A glutamate sits on an exposed strand of the dTTP/UTP pyrophosphatase from Methanosarcinaceae, with an arginine on one side and an isoleucine on the other. That strand and the arginine-bearing helices nearby form the site for a 125-residue nanobody. Every structure and outcome here comes from computation, not measurement.

Target: MERIILASASPRRKELLKMLTGDRFQVFTSSYDEGTAQKSDPAELVTRNSLGKAREVARHFNDGVIISADTVVLCREEILGKPDNAAMAKGMLRKVSGQQVQAITGITVLDVSRNREITRHEITNLWIKQLSEEDVESYVNSGEPFGKAGAFAVQGKGALFVERIEGDFFNAVGLPLFRLGRMLKEMGIQL

Starting nanobody: QVQLVESGGGSVQAGGSLRLSCAASGQTSDIQAMGWFRQAPGKEREGVAALYRITGTTYYADSVKGRFTVSLDNAKNTVYLQMNSLKPEDTALYYCAAALIVPPRGINWKDFDYWGQGTQVTVSA

A model of the two together, with the target as the first chain:
């Protein structure tokens, strides 16, 4: 049984990985500096970041399987990260209001002792209803937007804003479980 | 699956140059590395040059360092091999190859699982 290390502090990613492994993993947060690479192709950005996180965490272990991820939201060719404050959160919500957006996640699986890594990405399409100003204010005041790419969560109170999802729902939450499972199988890793 | 199609081979005199191209198609987003191998008559196939897609890191066989340059156009899913200062011993069938799983550091030429049909390079004295 491989030791599994989640290179993410995200509560959502922890809960999602528990669906596959139960409590049979540990968390080790990456100190990788993601930088401000501002206009890469979104898939290139998230794959580069997930790879960097996994490789940084790998320096601290002699064995184990490291899983890392990085997520952005793409709206009308603009990459939306996590809001730093309430004003930024409101701005992002106004941008996604009434739009089709994409949740784009890069995922890396790195097996330390076997010296192997694989990096892929996943895209999920989301349709956001038209948000009133009351919707925006109330949602930001709830605190849920913070820590979320695009300032919303598909599985929390933000579920009331998401009209339609096309693709992997778990990717929209933060970790594409189907693709992760395939990647683990390709690496010869049993859960 | 991934398909690879090479082009650009031919005959040249020693000291000359050639540029090989390899277009990838299919599930190209799964490719972690692309590279070039060669097989001279009576010899085993050997790795020549490789490039990791995400990092841009390159690797070269010692016999070609300084003379060959590998590069990648991600938008076209095309890897190139610029071969300068060619020698008769560079004569070989050159293959494009792709790897879906790679080591985090270094190169393992045995990781390449997808192959083109090859393009002949002949260098006359």
């Amino acid at each position: 049984m491989e030791r599994i290390i989640l290179a993410s502090a995200s509560p959502r990613r922890k809960e999602l990985l528990k669906m596959l492994t139960g409590d049979r993993f540990q968390v080790f947060t990456s100190s990788y500096d993601e930088g401000t690479a501002q206009k890469s192709d979104p898939a290139e950005l998230v794959t580069r970041n997930s790879l960097g996180k996994a490789r940084e965490v790998a320096r601290h272990f002699n064995d184990g399987v490291i899983i890392s991820a990085d997520t952005v939201v793409l709206c009308r060719e603009e990459i939306l990260g996590k809001p730093d404050n309430a004003a930024m959160a409101k701005g992002m919500l106004r941008k996604v209001s009434g739009q089709q957006v994409q949740a784009i996640t890069g995922i890396t699986v790195l097996d330390v002792s076997r010296n192997r890594e694989i990096t892929r990405h996943e895209i999920t399409n989301l349709w956001i209803k038209q948000l009133s100003e009351e919707d925006v204010e109330s949602y930001v005041n709830s605190g849920e937007p913070f820590g979320k790419a695009g300032a919303f969560a598909v599985q929390g109170k933000g579920a009331l804003f998401v009209e339609r999802i096309e693709g992997d729902f778990f990717n929209a939450v933060g970790l594409p479980l189907f693709r992760l499972g395939r990647m683990l199988k390709e690496m010869g890793i049993q859960l | 699956q991934v398909q690879l199609v090479e082009s650009g081979g031919g005959s040249v005199q020693a000291g000359g140059s050639l540029r090989l191209s390899c277009a990838a198609s299919g599930q190209t987003s799964d490719i972690q590395a692309m590279g070039w191998f060669r097989q001279a008559p009576g010899k085993e196939r050997e790795g020549v040059a490789a490039l990791y897609r995400i990092t841009g890191t390159t690797y070269y066989a010692d016999s070609v360092k300084g003379r060959f340059t590998v590069s990648l156009d991600n938008a076209k899913n095309t890897v190139y091999l610029q071969m300068n200062s060619l020698k008769p011993e560079d004569t070989a069938l050159y293959y494009c190859a792709a790897a879906l799983i790679v080591p985090p550091r270094g190169i393992n030429w045995k990781d390449f699982d997808y192959w083109g049909q090859g393009t002949q390079v002949t260098v006359s004295a």

Residues are numbered sequentially along each chain, not by an antibody scheme. Each candidate makes one or more swaps in the current lead, initially the starting nanobody, and is compared with it.

Q: What does Y52R + P103Q do? The binder's Tyr52, in CDR2, grazes the target's Arg55, and Pro103, in CDR3, rests against the target's Asn115.

A: The prediction is about level, so the current lead stays. Gln103 keeps the Asn115 contact, and the binder's Asp30 gains a salt bridge to the target's Arg179. Arg52 pairs with the target's Glu117 but also sits near Arg55, so attraction and repulsion may cancel.

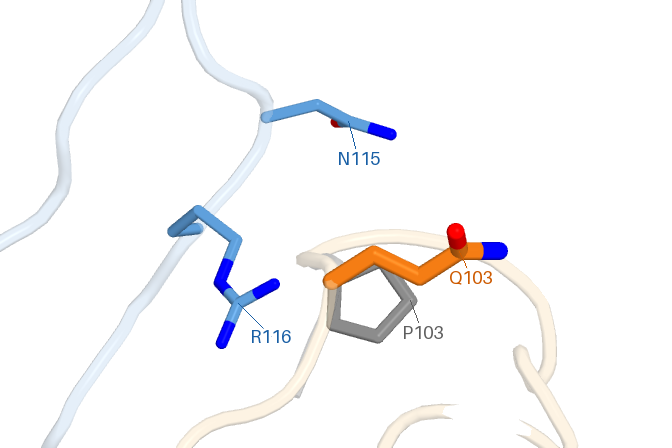
P103Q beside Asn115 and Arg116, with the old side chain gray, the new one orange and target residues blue. In every panel, a dashed line is a polar contact in that particular model; only those that persist from model to model count as bonds in the text.

Q: How about Y52W + R105E? Tyr52 brushes the target's Arg55, while the binder's Arg105, in CDR3, lies near the like-charged Arg59 of the target.

A: This candidate comes out far behind in the prediction, with no reliable placement on the target. Removing a repulsion sounds helpful, but either the charge reversal or the bulky tryptophan could be responsible.

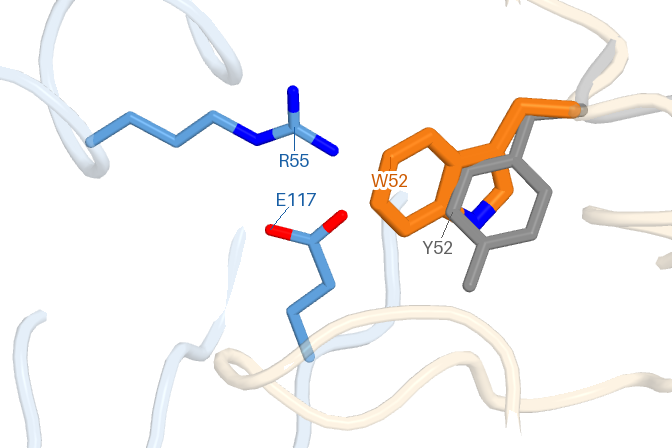
Y52W overlaid on the earlier pose, near the target's Arg55 and Glu117.

Q: What happens with V102F? The binder's Val102 makes a backbone-to-backbone hydrogen bond with the target's Glu117.

A: It is predicted to weaken binding greatly, and the model cannot settle on a complex. Phenylalanine offers the same backbone groups, so its ring probably lacks room where the two chains meet.

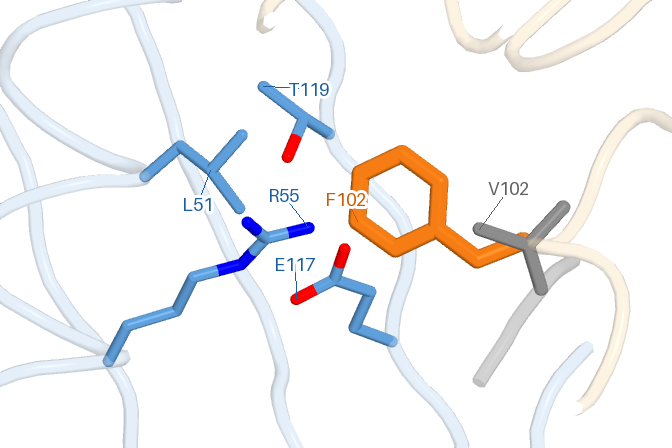
V102F overlaid on the earlier pose, with the target's Leu51, Arg55, Glu117 and Thr119.

Q: And I101V? The binder's Ile101, in CDR3, nestles against the target's Arg116, Ile118 and Met187.

A: The result is a much poorer predicted binder, lacking a dependable pose. Valine is just one carbon smaller, which suggests this largely greasy patch needs isoleucine's full reach.

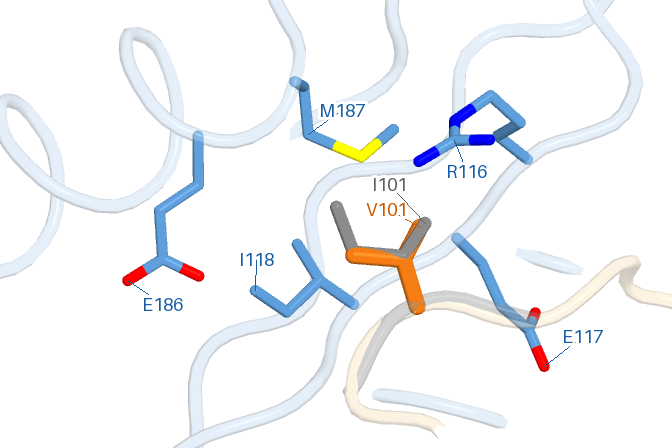
I101V among the target's Arg116, Ile118 and Met187.

Q: How does Q32Y + P104T fare? Gln32, in CDR1, lies against the target's Ile118 and Thr119 and hydrogen bonds to the latter's backbone. Pro104, in CDR3, contacts the target's Leu110 and Asn115 through Glu117, and its backbone bonds to Arg55.

A: It scores far below the current lead, and its docking is uncertain. Two well-connected residues change together, so neither can be singled out.

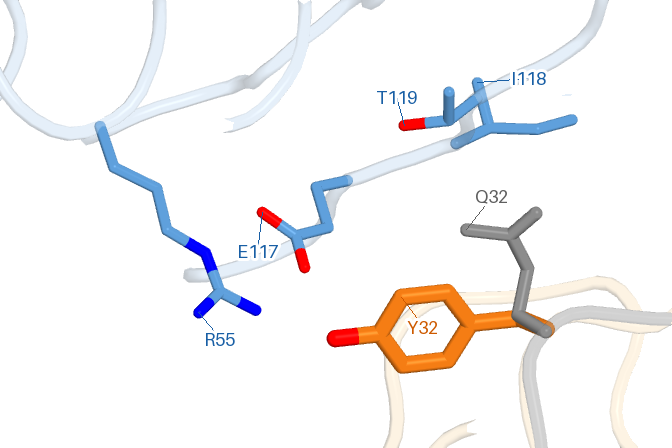
Q32Y overlaid on the earlier pose, by the target's Ile118 and Thr119.

Q: What about Q32N, which shortens the amide side chain touching the target's Ile118 and Thr119?

A: It comes out ahead in the prediction and becomes the current lead. Asn32 only skims those residues and loses the hydrogen bond, so the contacts do not explain the gain.

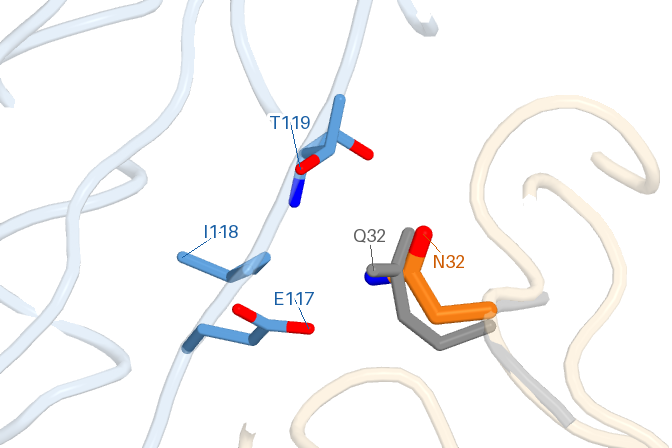
Q32N next to the target's Glu117, Ile118 and Thr119.

Q: What comes of N32R + R105I? Asn32 lightly touches the target's Ile118 and Thr119, and Arg105 now grazes the target's Asn115.

A: Predicted binding weakens sharply, and no trustworthy complex emerges. A long cation may be unwelcome near the target's Arg120, though the swap at 105 could matter as much.

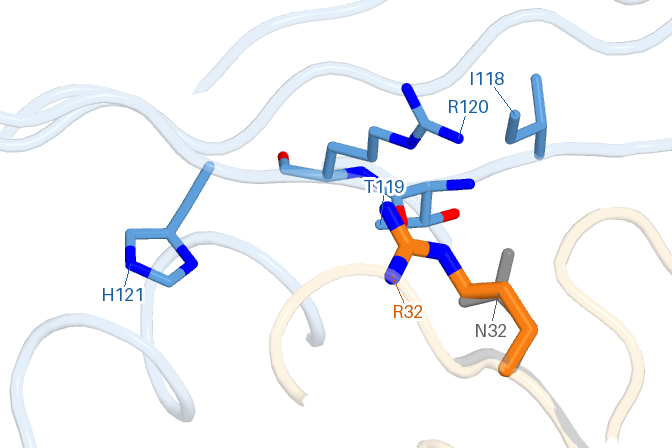
N32R overlaid on the earlier pose, along the target's Ile118 to His121.

Q: What does P104E do? Pro104 sits against the target's Leu110 and Asn115 through Glu117, with a backbone hydrogen bond to Arg55.

A: It scores far below the current lead. Glu104 touches Arg55 and bonds through its backbone to Asn115, but gives up Leu110, Arg116 and Glu117. The binder's Arg105 gains a backbone bond to Asn115, and its Asp111 a salt bridge to Arg116. These polar links apparently cannot replace the fit of proline's rigid ring.

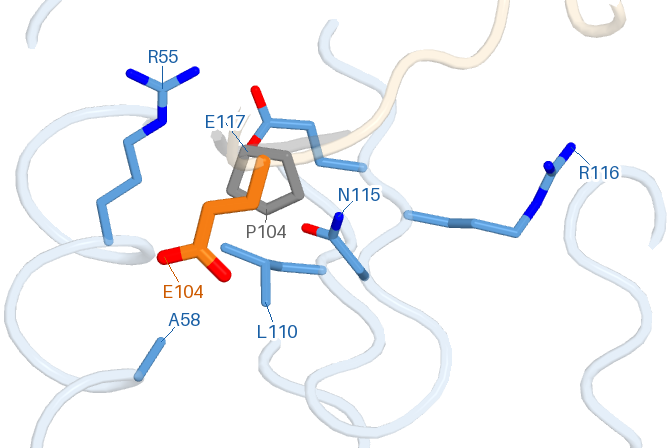
P104E with the target's Arg55, Leu110, Asn115, Arg116 and Glu117.

Q: How about I54L + I101R? Ile54, in CDR2, fits against the target's Thr47, Arg48, Leu51 and Thr119, while Ile101 covers the target's Arg116, Ile118 and Met187.

A: This is a far poorer predicted binder, with no convincing placement. Arginine brings a positive charge to a greasy patch beside Arg116, a plausible cause, but leucine's different branching may contribute.

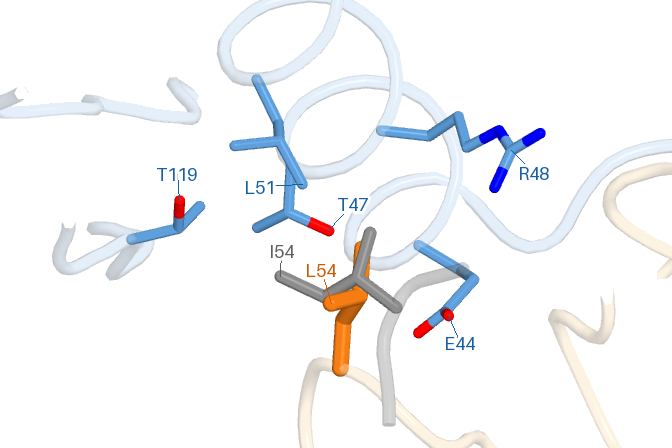
I54L facing the target's Thr47, Arg48, Leu51 and Thr119.

Q: And D30W? The binder's Asp30, in CDR1, leans on the target's Arg120 and forms salt bridges with it and Arg179.

A: The candidate falls far behind in the prediction and finds no reliable pose. Tryptophan can stack on arginine, but this spot seems to need the small side chain's negative charge.

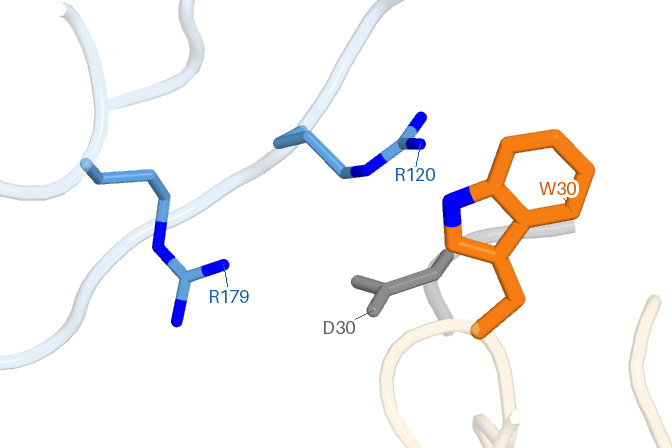
D30W near the target's Arg120 and Arg179.

Q: What happens with S29N + P103D? Ser29, in CDR1, just reaches the target's His121, and Pro103 now only brushes the target's Asn115 and Glu117.

A: The pair is predicted to strengthen binding greatly, and both swaps carry forward. Asn29 lies against the target's Arg120 and His121, hydrogen bonding to the histidine's backbone and side chain. Asp103 merely grazes Asn115. The binder's Arg105 settles against Asn115, while Pro104 loses Leu110 and its bond to Arg55. The amide's new bonds are an appealing explanation, but neither swap is tested alone.

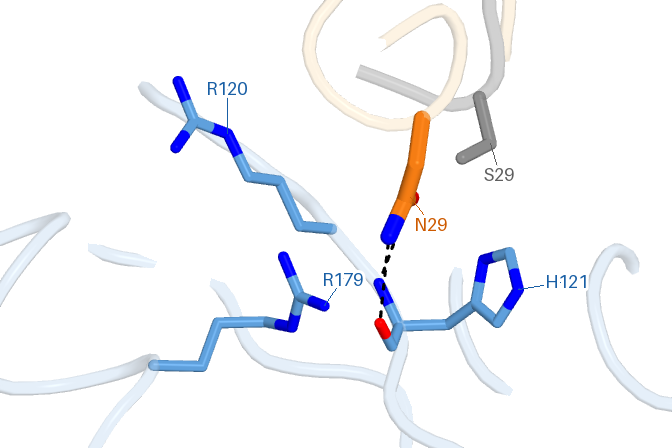
S29N with the target's Arg120, His121 and Arg179.

Q: How does V102D + D111Y fare? Val102 rests on the target's Glu117 and bonds to it backbone to backbone. The binder's Asp111, in CDR3, has no lasting target contact.

A: It scores far below the current lead, without a credible docking. Aspartate beside Glu117 would put like charges together, although Tyr111 might also disturb the loop.

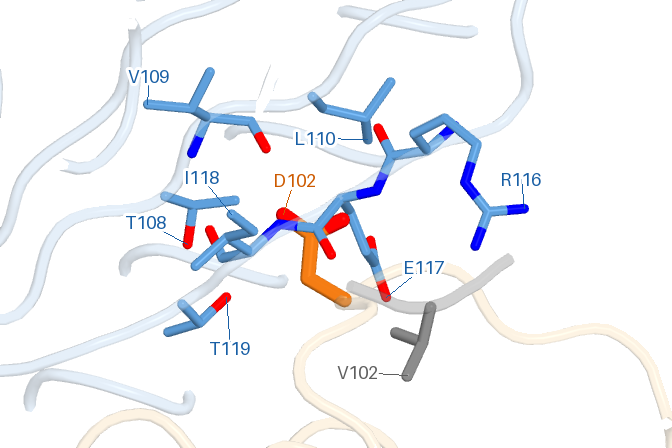
V102D overlaid on the earlier pose, by the target's Leu110 and Arg116 to Thr119.

Q: What about N32A? At this stage, Asn32 leans against the target's Ile118.

A: It comes out behind in the prediction. Ala32 makes no steady contact, and the binder's Asn29 loses its hydrogen bonds to His121, though Pro104 regains the target's Leu110. Asn32 may therefore help position the rest of CDR1.

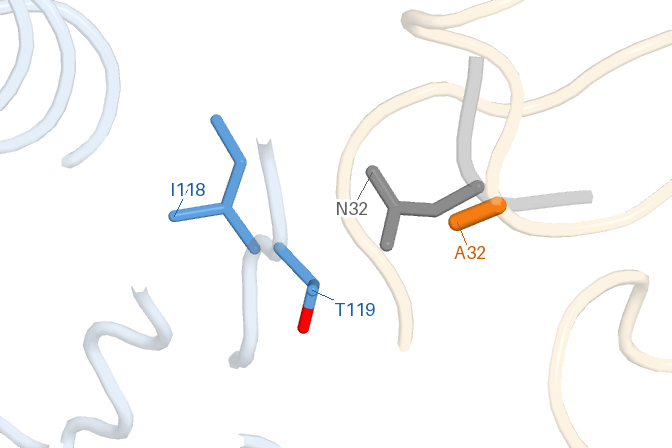
N32A opposite the target's Ile118 and Thr119.

Q: What comes of N32Q + P104T? Asn32 touches the target's Ile118, and Pro104 lies along the target's Asn115, Arg116 and Glu117.

A: It is a much poorer predicted binder. Yet Gln32 recovers its bond to the Thr119 backbone, and Thr104 adds the target's Leu110 plus hydrogen bonds to Asn115. The contacts do not account for this, but it fits the earlier single swaps, which favor asparagine at 32 and proline at 104.

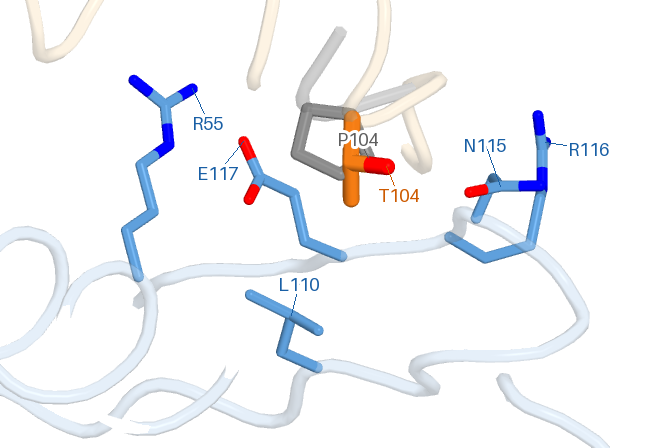
P104T with the target's Arg55, Leu110 and Asn115 to Glu117.

Q: What does I54F + D111A do? Ile54 sits against the target's Thr47, Arg48, Leu51 and Thr119, while Asp111 makes no steady contact.

A: Predicted binding is much weaker. Phe54 keeps Thr47 and Thr119 but loses Arg48 and Leu51, and Ala111 stays clear of the target. The ring may fit poorly against the helix, though an indirect cost of losing Asp111 remains possible.

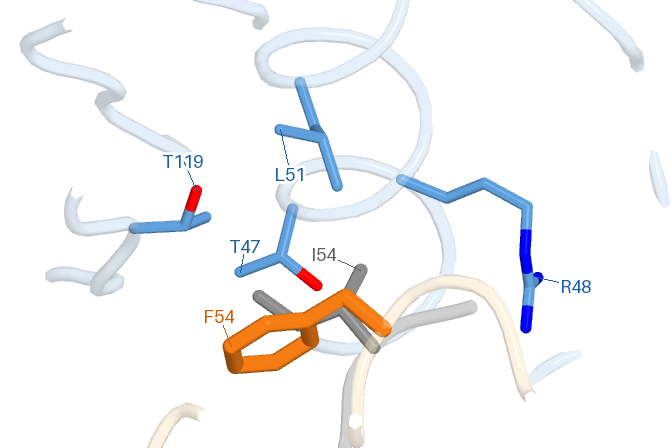
I54F against the target's Thr47, Arg48, Leu51 and Thr119.

Q: And I54V + T55E? Ile54 occupies that same patch, and the binder's neighboring Thr55 skims the target's Leu51 and Arg55.

A: This candidate scores above the current lead and replaces it. Val54 keeps isoleucine's contacts and adds a backbone hydrogen bond to Arg48. Glu55 rests on Leu51 and forms a salt bridge with Arg55. A compact branch beside an acid seems to suit this partly greasy, positively charged helix, but the credit cannot be divided.

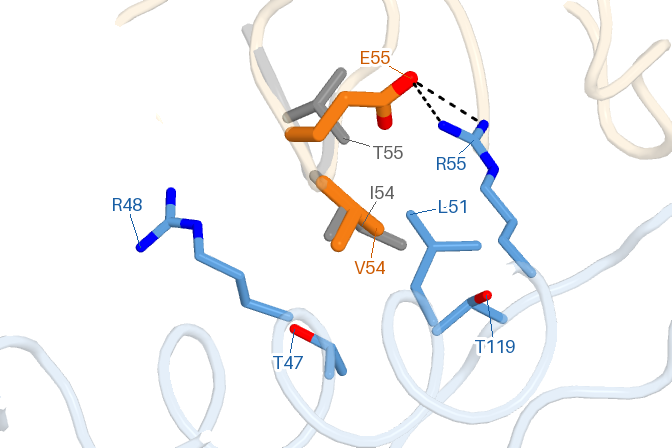
I54V + T55E with the target's Thr47, Arg48, Leu51, Arg55 and Thr119.

Q: How about V54E + I101R? Val54 contacts the target's Thr47, Arg48, Leu51 and Thr119, with its backbone bonded to Arg48. Ile101 still covers the target's Arg116, Ile118 and Met187.

A: It lands far behind in the prediction, with no dependable pose. Both swaps put charges where hydrocarbon was tucked against the target, and either could be costly.

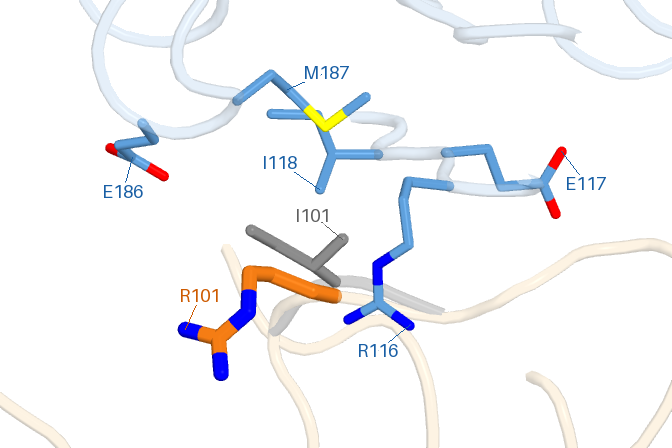
I101R overlaid on the earlier pose, among the target's Arg116, Ile118, Glu186 and Met187.

Q: What happens with L100H + R105E? The binder's Leu100, in CDR3, brushes the target's Glu117 and Ile118, while Arg105 touches and hydrogen bonds to the target's Asn115.

A: The pair is predicted to weaken binding greatly, leaving the placement unresolved. Every candidate replacing Arg105 does badly, hinting that it matters, but each carries another swap too.

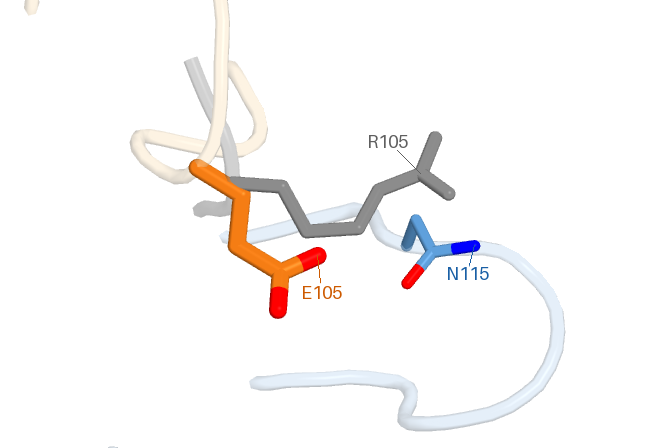
R105E overlaid on the earlier pose, beside the target's Asn115.

The best design overall carries S29N + Q32N + I54V + T55E + P103D. It is a far better predicted binder than the start, with a confidently modelled interface in which Asn32 now bonds to the target's Thr119 backbone.

Final nanobody: QVQLVESGGGSVQAGGSLRLSCAASGQTNDINAMGWFRQAPGKEREGVAALYRVEGTTYYADSVKGRFTVSLDNAKNTVYLQMNSLKPEDTALYYCAAALIVDPRGINWKDFDYWGQGTQVTVSA

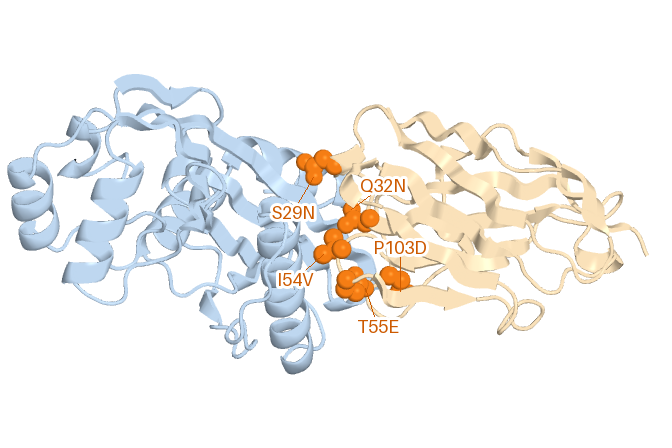
The final complex, with the target pale blue, the binder pale orange and side chains that differ from the start as orange spheres.

The predictions favor a binder that follows the target's strand from Asn115 to His121. In CDR3, that means isoleucine at 101 against Ile118 and Met187, a compact valine at 102 pairing backbones with Glu117, and proline at 104. Arg105, bonded to Asn115, looks worth keeping, while 103 appears more tolerant. In CDR1, they favor short polar side chains: asparagine at 29 for His121, aspartate at 30 for Arg120, and asparagine at 32 by Ile118 and Thr119. In CDR2, they favor a small branched hydrophobe at 54 against Thr47 and Leu51, together with an acid at 55 for the target's Arg55.

The modelled outcomes argue against aromatic bulk at 30 or 102, trimming Ile101 or Asn32, and replacing Pro104. On the less certain evidence of paired swaps, they also discourage a ring at 54 and charges at 54, 101 or 102.